Scientist: What is the target, and where does the nanobody sit on it?

Colleague: It is a protein annotated as the NADH dehydrogenase delta subunit from Pseudomonadota, possibly just one domain of it. The site is mostly helical, with neighbouring loops and strands. The structures and binding effects discussed here are plausible, but all are computed rather than measured.

Scientist: The target sequence is: MMHARVAALAALALVAGCGLPPQGVTQQDIALYDAAAASLGCSMVTEPDYLAAEIQTGLERQQLLDITAYKLSSGGAVRLPDGGVKLTTGACA

The starting nanobody is: QVQLVESGGGLVQVGGSLRLSCVVSGSVSSKSFIGWYRQAPGKRREMVADIFNGSIIDYAGSVKGRFTISRDNAKKTSYLQMNNVKPEDTGVYYCRLFGYGSYWGQGTQVTVSS

How do they meet?

Colleague: Numbering runs sequentially along each chain, with no antibody scheme. The binder's Phe33 and Phe52 cover a helix face around the target's Leu65 and Ala69. Its CDR3 reaches the target's Glu47, Tyr50, Arg61 and Gln62. Further along, binder Asp50 forms a salt bridge with target Arg79, and framework Met47 makes a backbone hydrogen bond with target Pro81.

Scientist: The first trial is K31R, in CDR1. What happens?

Colleague: Predicted affinity is lower. Arginine keeps lysine's backbone hydrogen bond to the target's Gln62 and adds a salt bridge to Asp66. However, it stops resting against Gln62, and binder Phe33 loses target Leu65. The lost packing may outweigh the new charge pair.

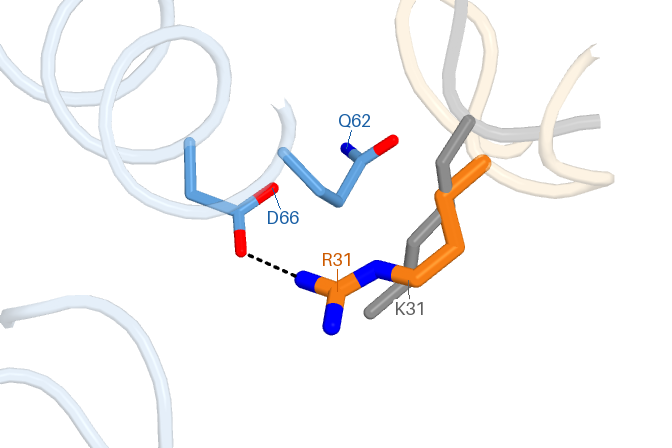
K31R beside the target's Gln62 and Asp66, with the old side chain gray, the new one orange and target residues blue. Each close-up shows one of several predicted models, with close polar atoms joined by dashes; the discussion ignores those that don't recur across predictions.

Scientist: What about S30D, next door?

Colleague: That variant is much less likely to bind, by the model, which finds no reliable placement for it. Binder Ser30 has no consistent contact with the target, so the contacts don't explain this.

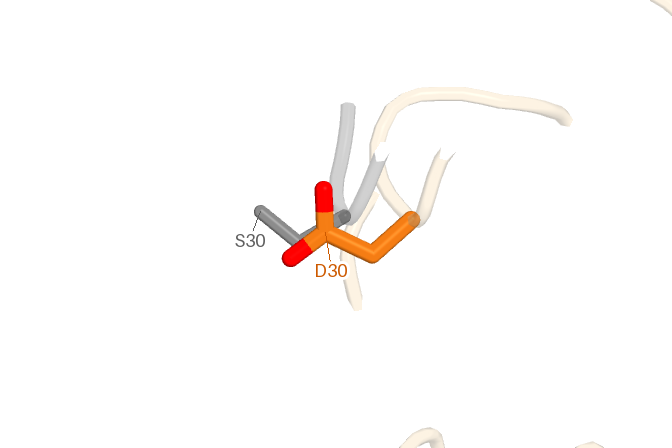
S30D, with no target residue near enough to draw.

Scientist: And K31Y+G54Q+S55G?

Colleague: The combination is computed to be unfavorable. Tyr31 lies against the target's Gln62 and Asp66, but the backbone hydrogen bond to Gln62 goes. Binder Phe33 again loses Leu65, although binder Arg96 gains target Gly83. CDR2 positions 54 and 55 make no lasting contact before or after, though they could still contribute.

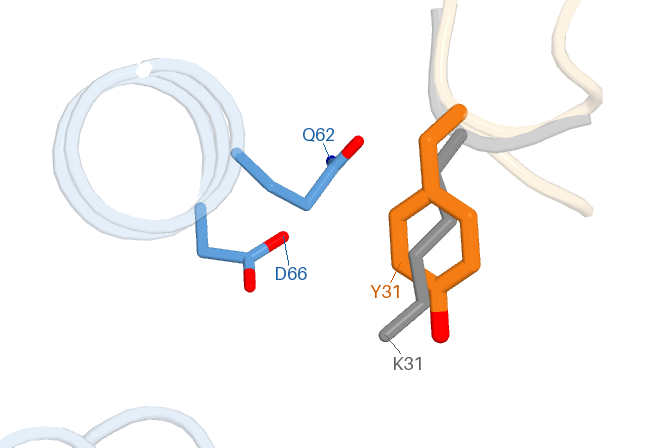
K31Y with the target's Gln62 and Asp66.

Scientist: How does F33Y+F98A+G99R fare?

Colleague: It is expected to reduce affinity sharply, and no convincing complex forms. Binder Phe33 normally covers the target's Leu65, Thr68, Ala69 and Leu72, a largely nonpolar patch that may not suit a hydroxyl. In CDR3, alanine removes the ring that meets target Tyr50, and Arg99 puts a positive charge where the backbone bonds to target Arg61. Any of these could be responsible.

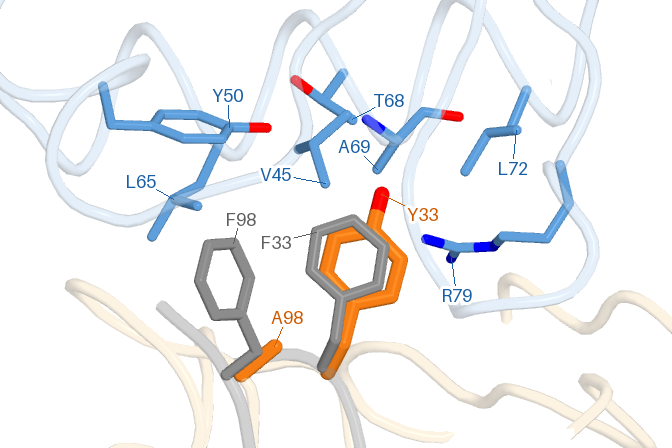
F33Y and F98A laid onto the earlier design's pose, near the target's Tyr50, Leu65, Thr68, Ala69 and Leu72.

Scientist: Next is S55A+F98G+Y100L.

Colleague: Predicted affinity is far lower, with no dependable pose. Glycine removes the side chain facing the target's Tyr50. Leucine cannot reproduce the hydrogen bond from binder Tyr100 to target Gln62, and may fit less well against Arg61 and Leu65. Binder Ser55 has no regular contact to lose, so I suspect the CDR3 mutations.

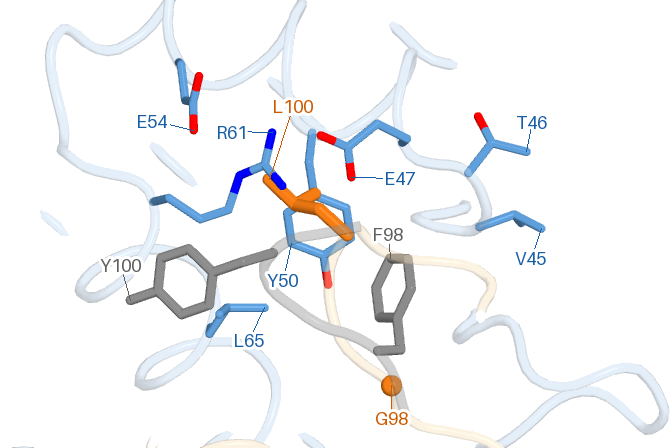
Y100L and F98G overlaid on the earlier design's pose, with the target's Glu47, Tyr50, Arg61 and Leu65.

Scientist: What does Y100F do alone?

Colleague: It is computed to be strongly unfavorable, and the model can no longer settle on a binding mode. Only a hydroxyl is removed. That suggests a ring alone is insufficient beside the target's polar Arg61 and Gln62, and that the hydrogen bond to Gln62 helps anchor this design.

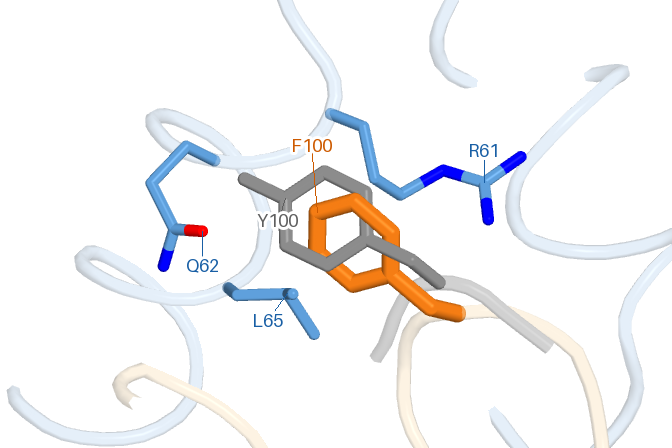
Y100F among the target's Arg61, Gln62 and Leu65.

Scientist: And F33L+R96S+Y100F?

Colleague: By the model, it is far less likely to bind, and its placement is uncertain. Y100F could account for that by itself. We therefore learn little about shrinking binder Phe33, or about replacing CDR3's Arg96, which only grazes the target's Val45, Asp82 and Gly83.

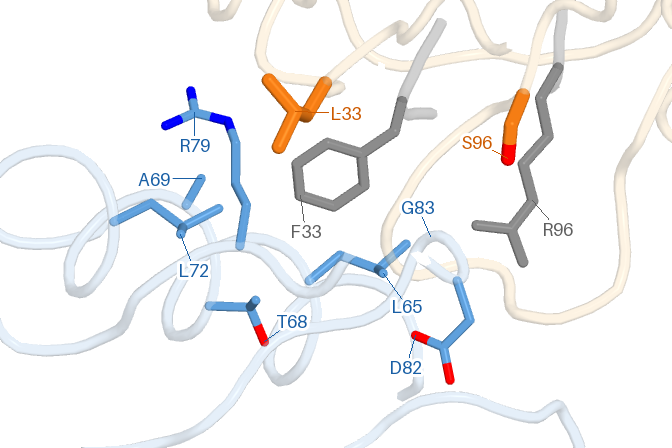
F33L and R96S near the target's Leu65, Ala69, Leu72, Asp82 and Gly83.

Scientist: What comes of D58E+F98L+S102D?

Colleague: This set is expected to enhance affinity, and it becomes the current lead. Glu58 in CDR2 settles against the target's Arg79, which the shorter aspartate only brushes. Leu98 keeps target Tyr50 and adds Leu65, a good nonpolar match. Asp102 leans on target Glu47 and hydrogen-bonds to its backbone, where serine has no stable contact.

Elsewhere, binder Lys31 gains Asp66 but loses its backbone bond to Gln62, and binder Tyr100 leaves Leu65. The three mutations come together, so none gets sole credit.

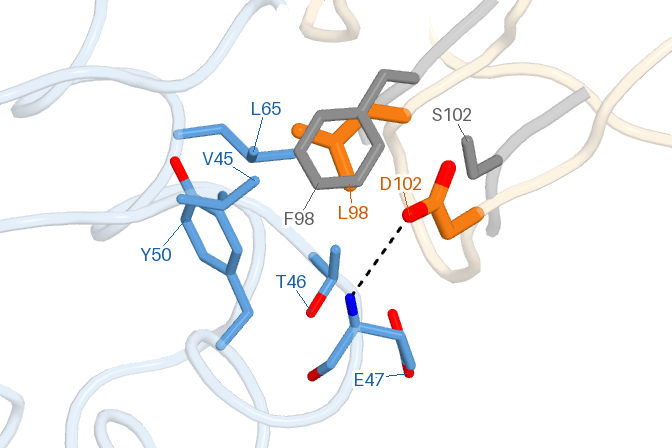
F98L and S102D with the target's Val45, Thr46, Glu47, Tyr50 and Leu65.

Scientist: Building on that, what about G99L?

Colleague: Predicted affinity is much lower, and the pose becomes unreliable. Binder Gly99 hydrogen-bonds to the target's Arg61 through its backbone. A bulky leucine may crowd that spot or bend the loop away.

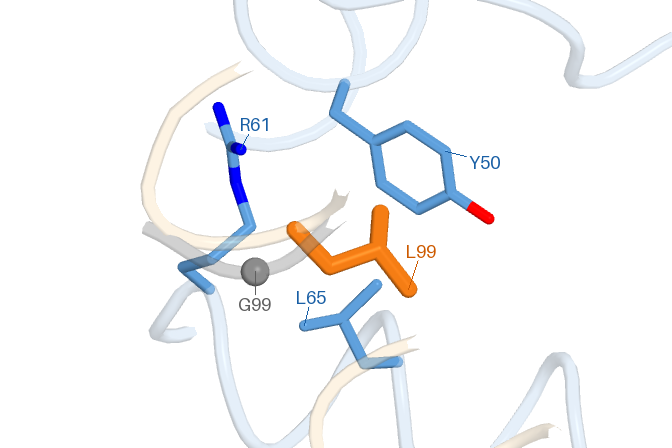
G99L placed on the earlier design's pose, beside the target's Tyr50, Arg61 and Leu65.

Scientist: How about K31R+F33L+D102S?

Colleague: Together they are computed to be highly unfavorable, leaving no credible arrangement. Arginine could preserve the salt bridge that binder Lys31 now makes with target Asp66. But Leu33 offers less surface to the helix, and Ser102 probably gives up the hold on Glu47. Their shares can't be separated.

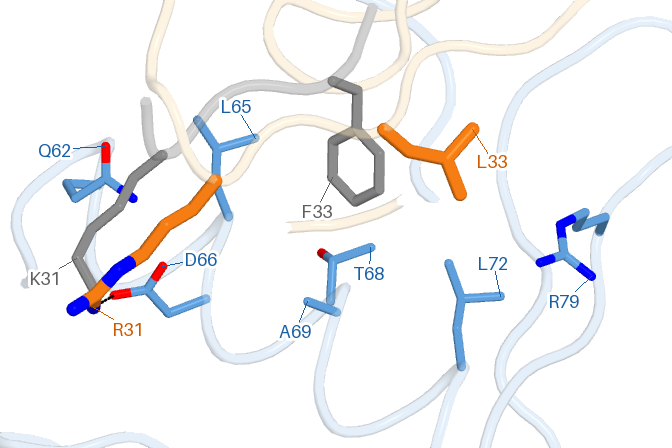
K31R and F33L along the target's Gln62, Leu65, Asp66, Ala69 and Leu72.

Scientist: And I56T+L98Y+G101N?

Colleague: These are expected to reduce affinity greatly, with no trustworthy complex to inspect. Threonine adds polarity where binder Ile56 meets target Ala69. Tyrosine may fit poorly in Leu98's place against Tyr50 and Leu65. Asparagine adds a side chain at CDR3's Gly101, which skims the target's Glu47 and Arg61. All are possible causes.

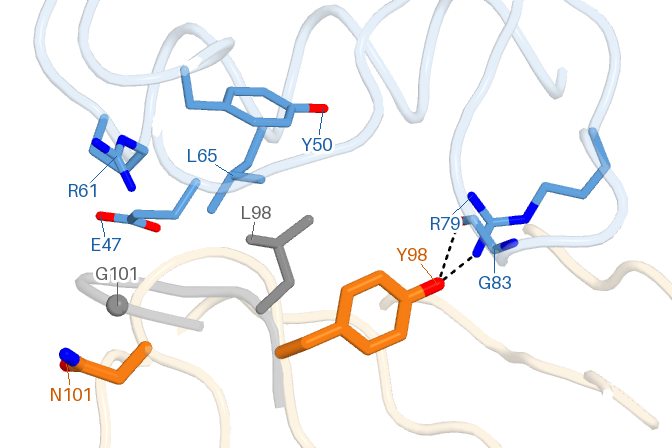
L98Y and G101N near the target's Glu47, Tyr50, Arg61 and Leu65.

Scientist: What does K31R do by itself on the current lead?

Colleague: Here predicted affinity is higher, so the mutation is carried forward. Arg31 keeps both the salt bridge to target Asp66 and the contact with Gln62, and restores the backbone bond to Gln62. Binder Phe52 loses Asp66, and Tyr100 loses its hydrogen bond to Gln62, so that bond is not always required.

Unlike in the first trial, arginine costs no packing at Gln62 or Leu65. Its value seems to depend on the surrounding design.

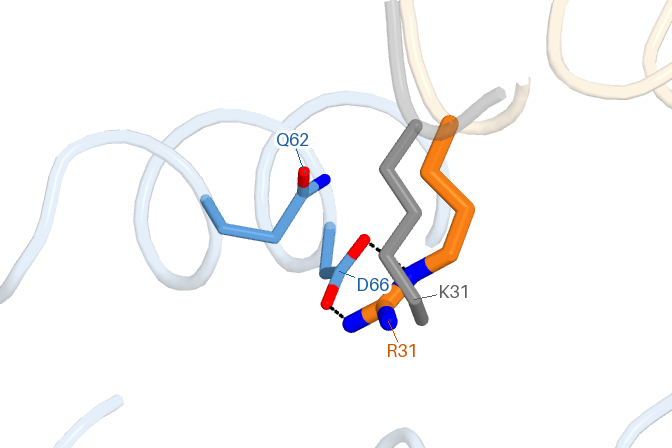
K31R with the target's Gln62 and Asp66.

Scientist: Then G54A+I56V+G99S?

Colleague: This variant is more likely to bind, by the model, and takes over as the current lead. Val56 stays on the target's Ala69 and trades Ser73 for the nonpolar Leu72. Ser99 retains the backbone bond to Arg61, suggesting that a small side chain fits there. Ala54, like the glycine, makes no sustained contact, and binder Tyr100 stops lying against Arg61. Which mutation helps is unresolved.

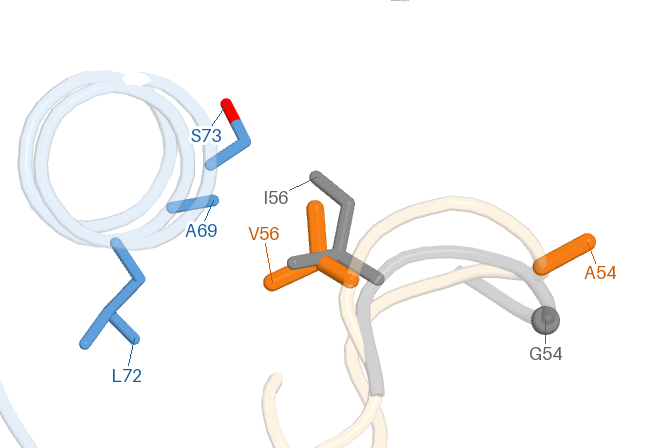
I56V and G54A, with the target's Ala69, Leu72 and Ser73.

Scientist: What happens with F33I+S99R+Y100F?

Colleague: Predicted affinity is drastically lower, and the model cannot place the binder with any certainty. The mutations remove the ring covering the target's helix, put a large positive side chain beside target Arg61, and take away the Tyr100 hydroxyl. Each echoes an earlier setback, though none is isolated here.

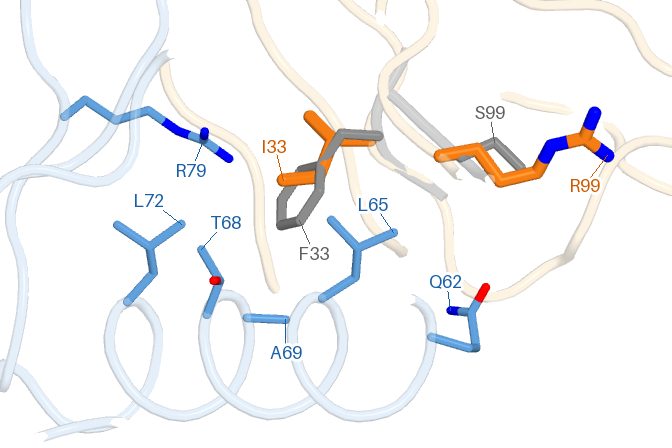
F33I and S99R, with the target's Gln62, Leu65, Thr68, Ala69 and Leu72.

Scientist: And S29N+F52I+D102L?

Colleague: That is computed to be unfavorable. Asn29 in CDR1 keeps serine's hydrogen bond to target Gln62 and adds close contact with it. Leu102 touches the target's Thr46 and Glu47, bonds to Glu47 through its own backbone, and removes aspartate's like-charge pairing with that residue.

However, Ile52 holds only Ala69, whereas phenylalanine also reaches Leu65. Binder Val56 loses Ala69, Tyr100 loses Gln62, and Arg96 loses a hydrogen bond to the backbone of target Val45. These losses plausibly outweigh the gains.

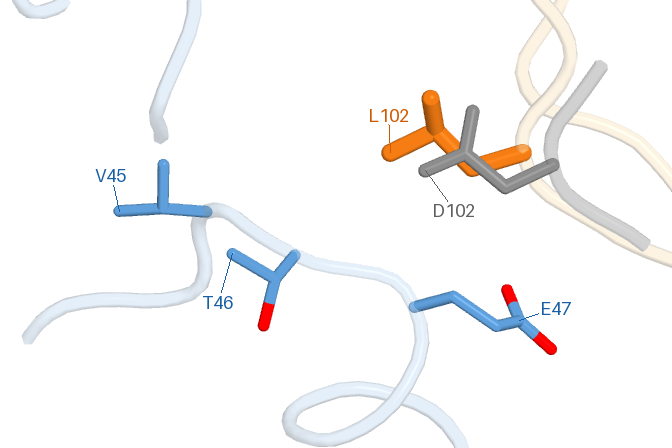
D102L beside the target's Val45, Thr46 and Glu47.

Scientist: What about R31F+S32W+S99D?

Colleague: The model makes it much less likely to bind and gives no firm pose. Phe31 cannot form the salt bridge to target Asp66. Tryptophan adds considerable bulk where binder Ser32 only just reaches Leu65. Asp99 might seem a match for target Arg61, but any such benefit fails to rescue the set.

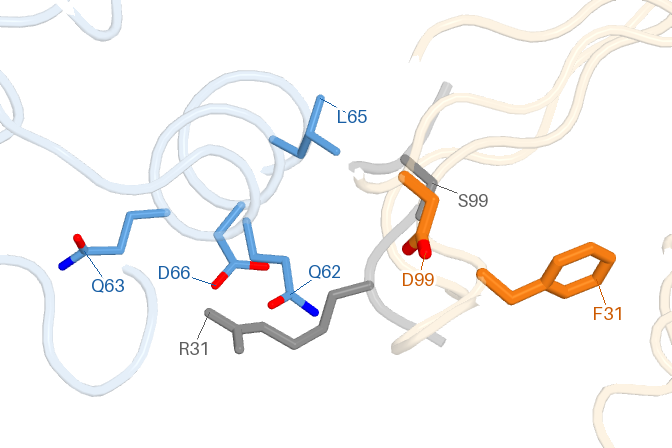
R31F and S99D laid onto the earlier design's pose, near the target's Gln62, Gln63, Leu65 and Asp66.

Scientist: And S32I+F33I+F52V?

Colleague: A large reduction in affinity is expected, again without a well-defined complex. Both binder rings over the target's Leu65 and Ala69 become smaller, branched side chains, while position 32 grows. The helix face is probably covered less snugly.

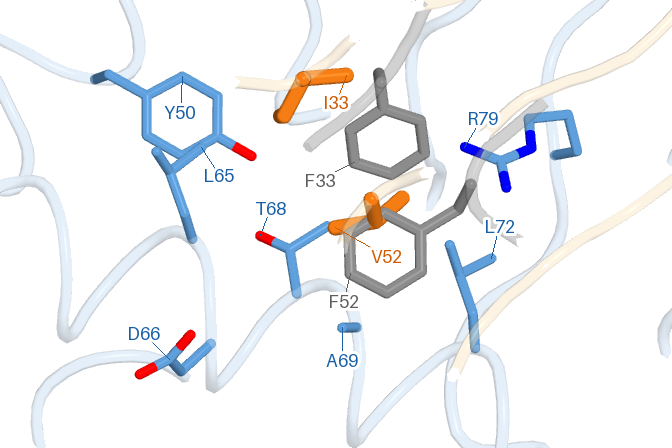
F33I and F52V facing the target's Leu65, Thr68, Ala69 and Leu72.

Scientist: Which design comes out best overall?

Colleague: The one carrying K31R+G54A+I56V+D58E+F98L+G99S+S102D. Its predicted affinity is far higher than the starting nanobody's, and its interface is modelled with confidence.

Its sequence is: QVQLVESGGGLVQVGGSLRLSCVVSGSVSSRSFIGWYRQAPGKRREMVADIFNASVIEYAGSVKGRFTISRDNAKKTSYLQMNNVKPEDTGVYYCRLLSYGDYWGQGTQVTVSS

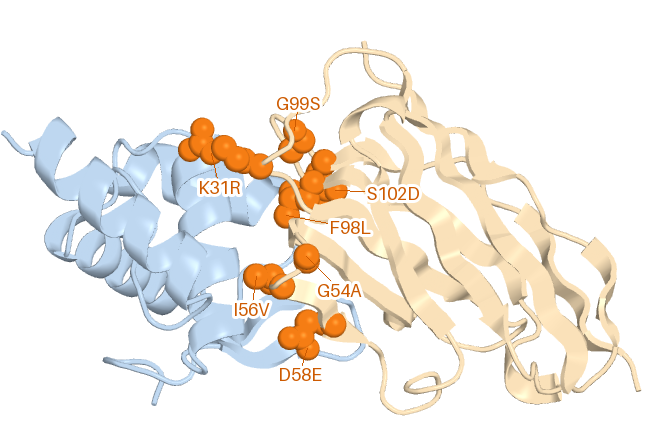
The whole final complex, with the target pale blue, the binder pale orange and side chains that differ from the start as orange spheres.

Scientist: So what does this target want from a binder?

Colleague: The predictions favor nonpolar cover for the target's Leu65, Ala69, Leu72 and Tyr50, supplied by binder Phe33, Phe52, Val56 and Leu98. Around that core, they favor Arg31 pairing with target Asp66, acidic Asp50 and Glu58 beside target Arg79, and framework Met47 bonded to the backbone of Pro81. In CDR3, they favor a small residue at 99, whose backbone can reach target Arg61, and tyrosine at 100. Asp102 holds the backbone of target Glu47 despite their like charges.

On the binder, the single mutations argue against aspartate at 30, a bulky residue such as leucine at 99, and removing the Tyr100 hydroxyl. Replacing Phe33 or Phe52 and enlarging Ser32 also look unfavorable, though that evidence comes only from combinations. An added salt bridge is favored only where the neighbouring packing largely survives.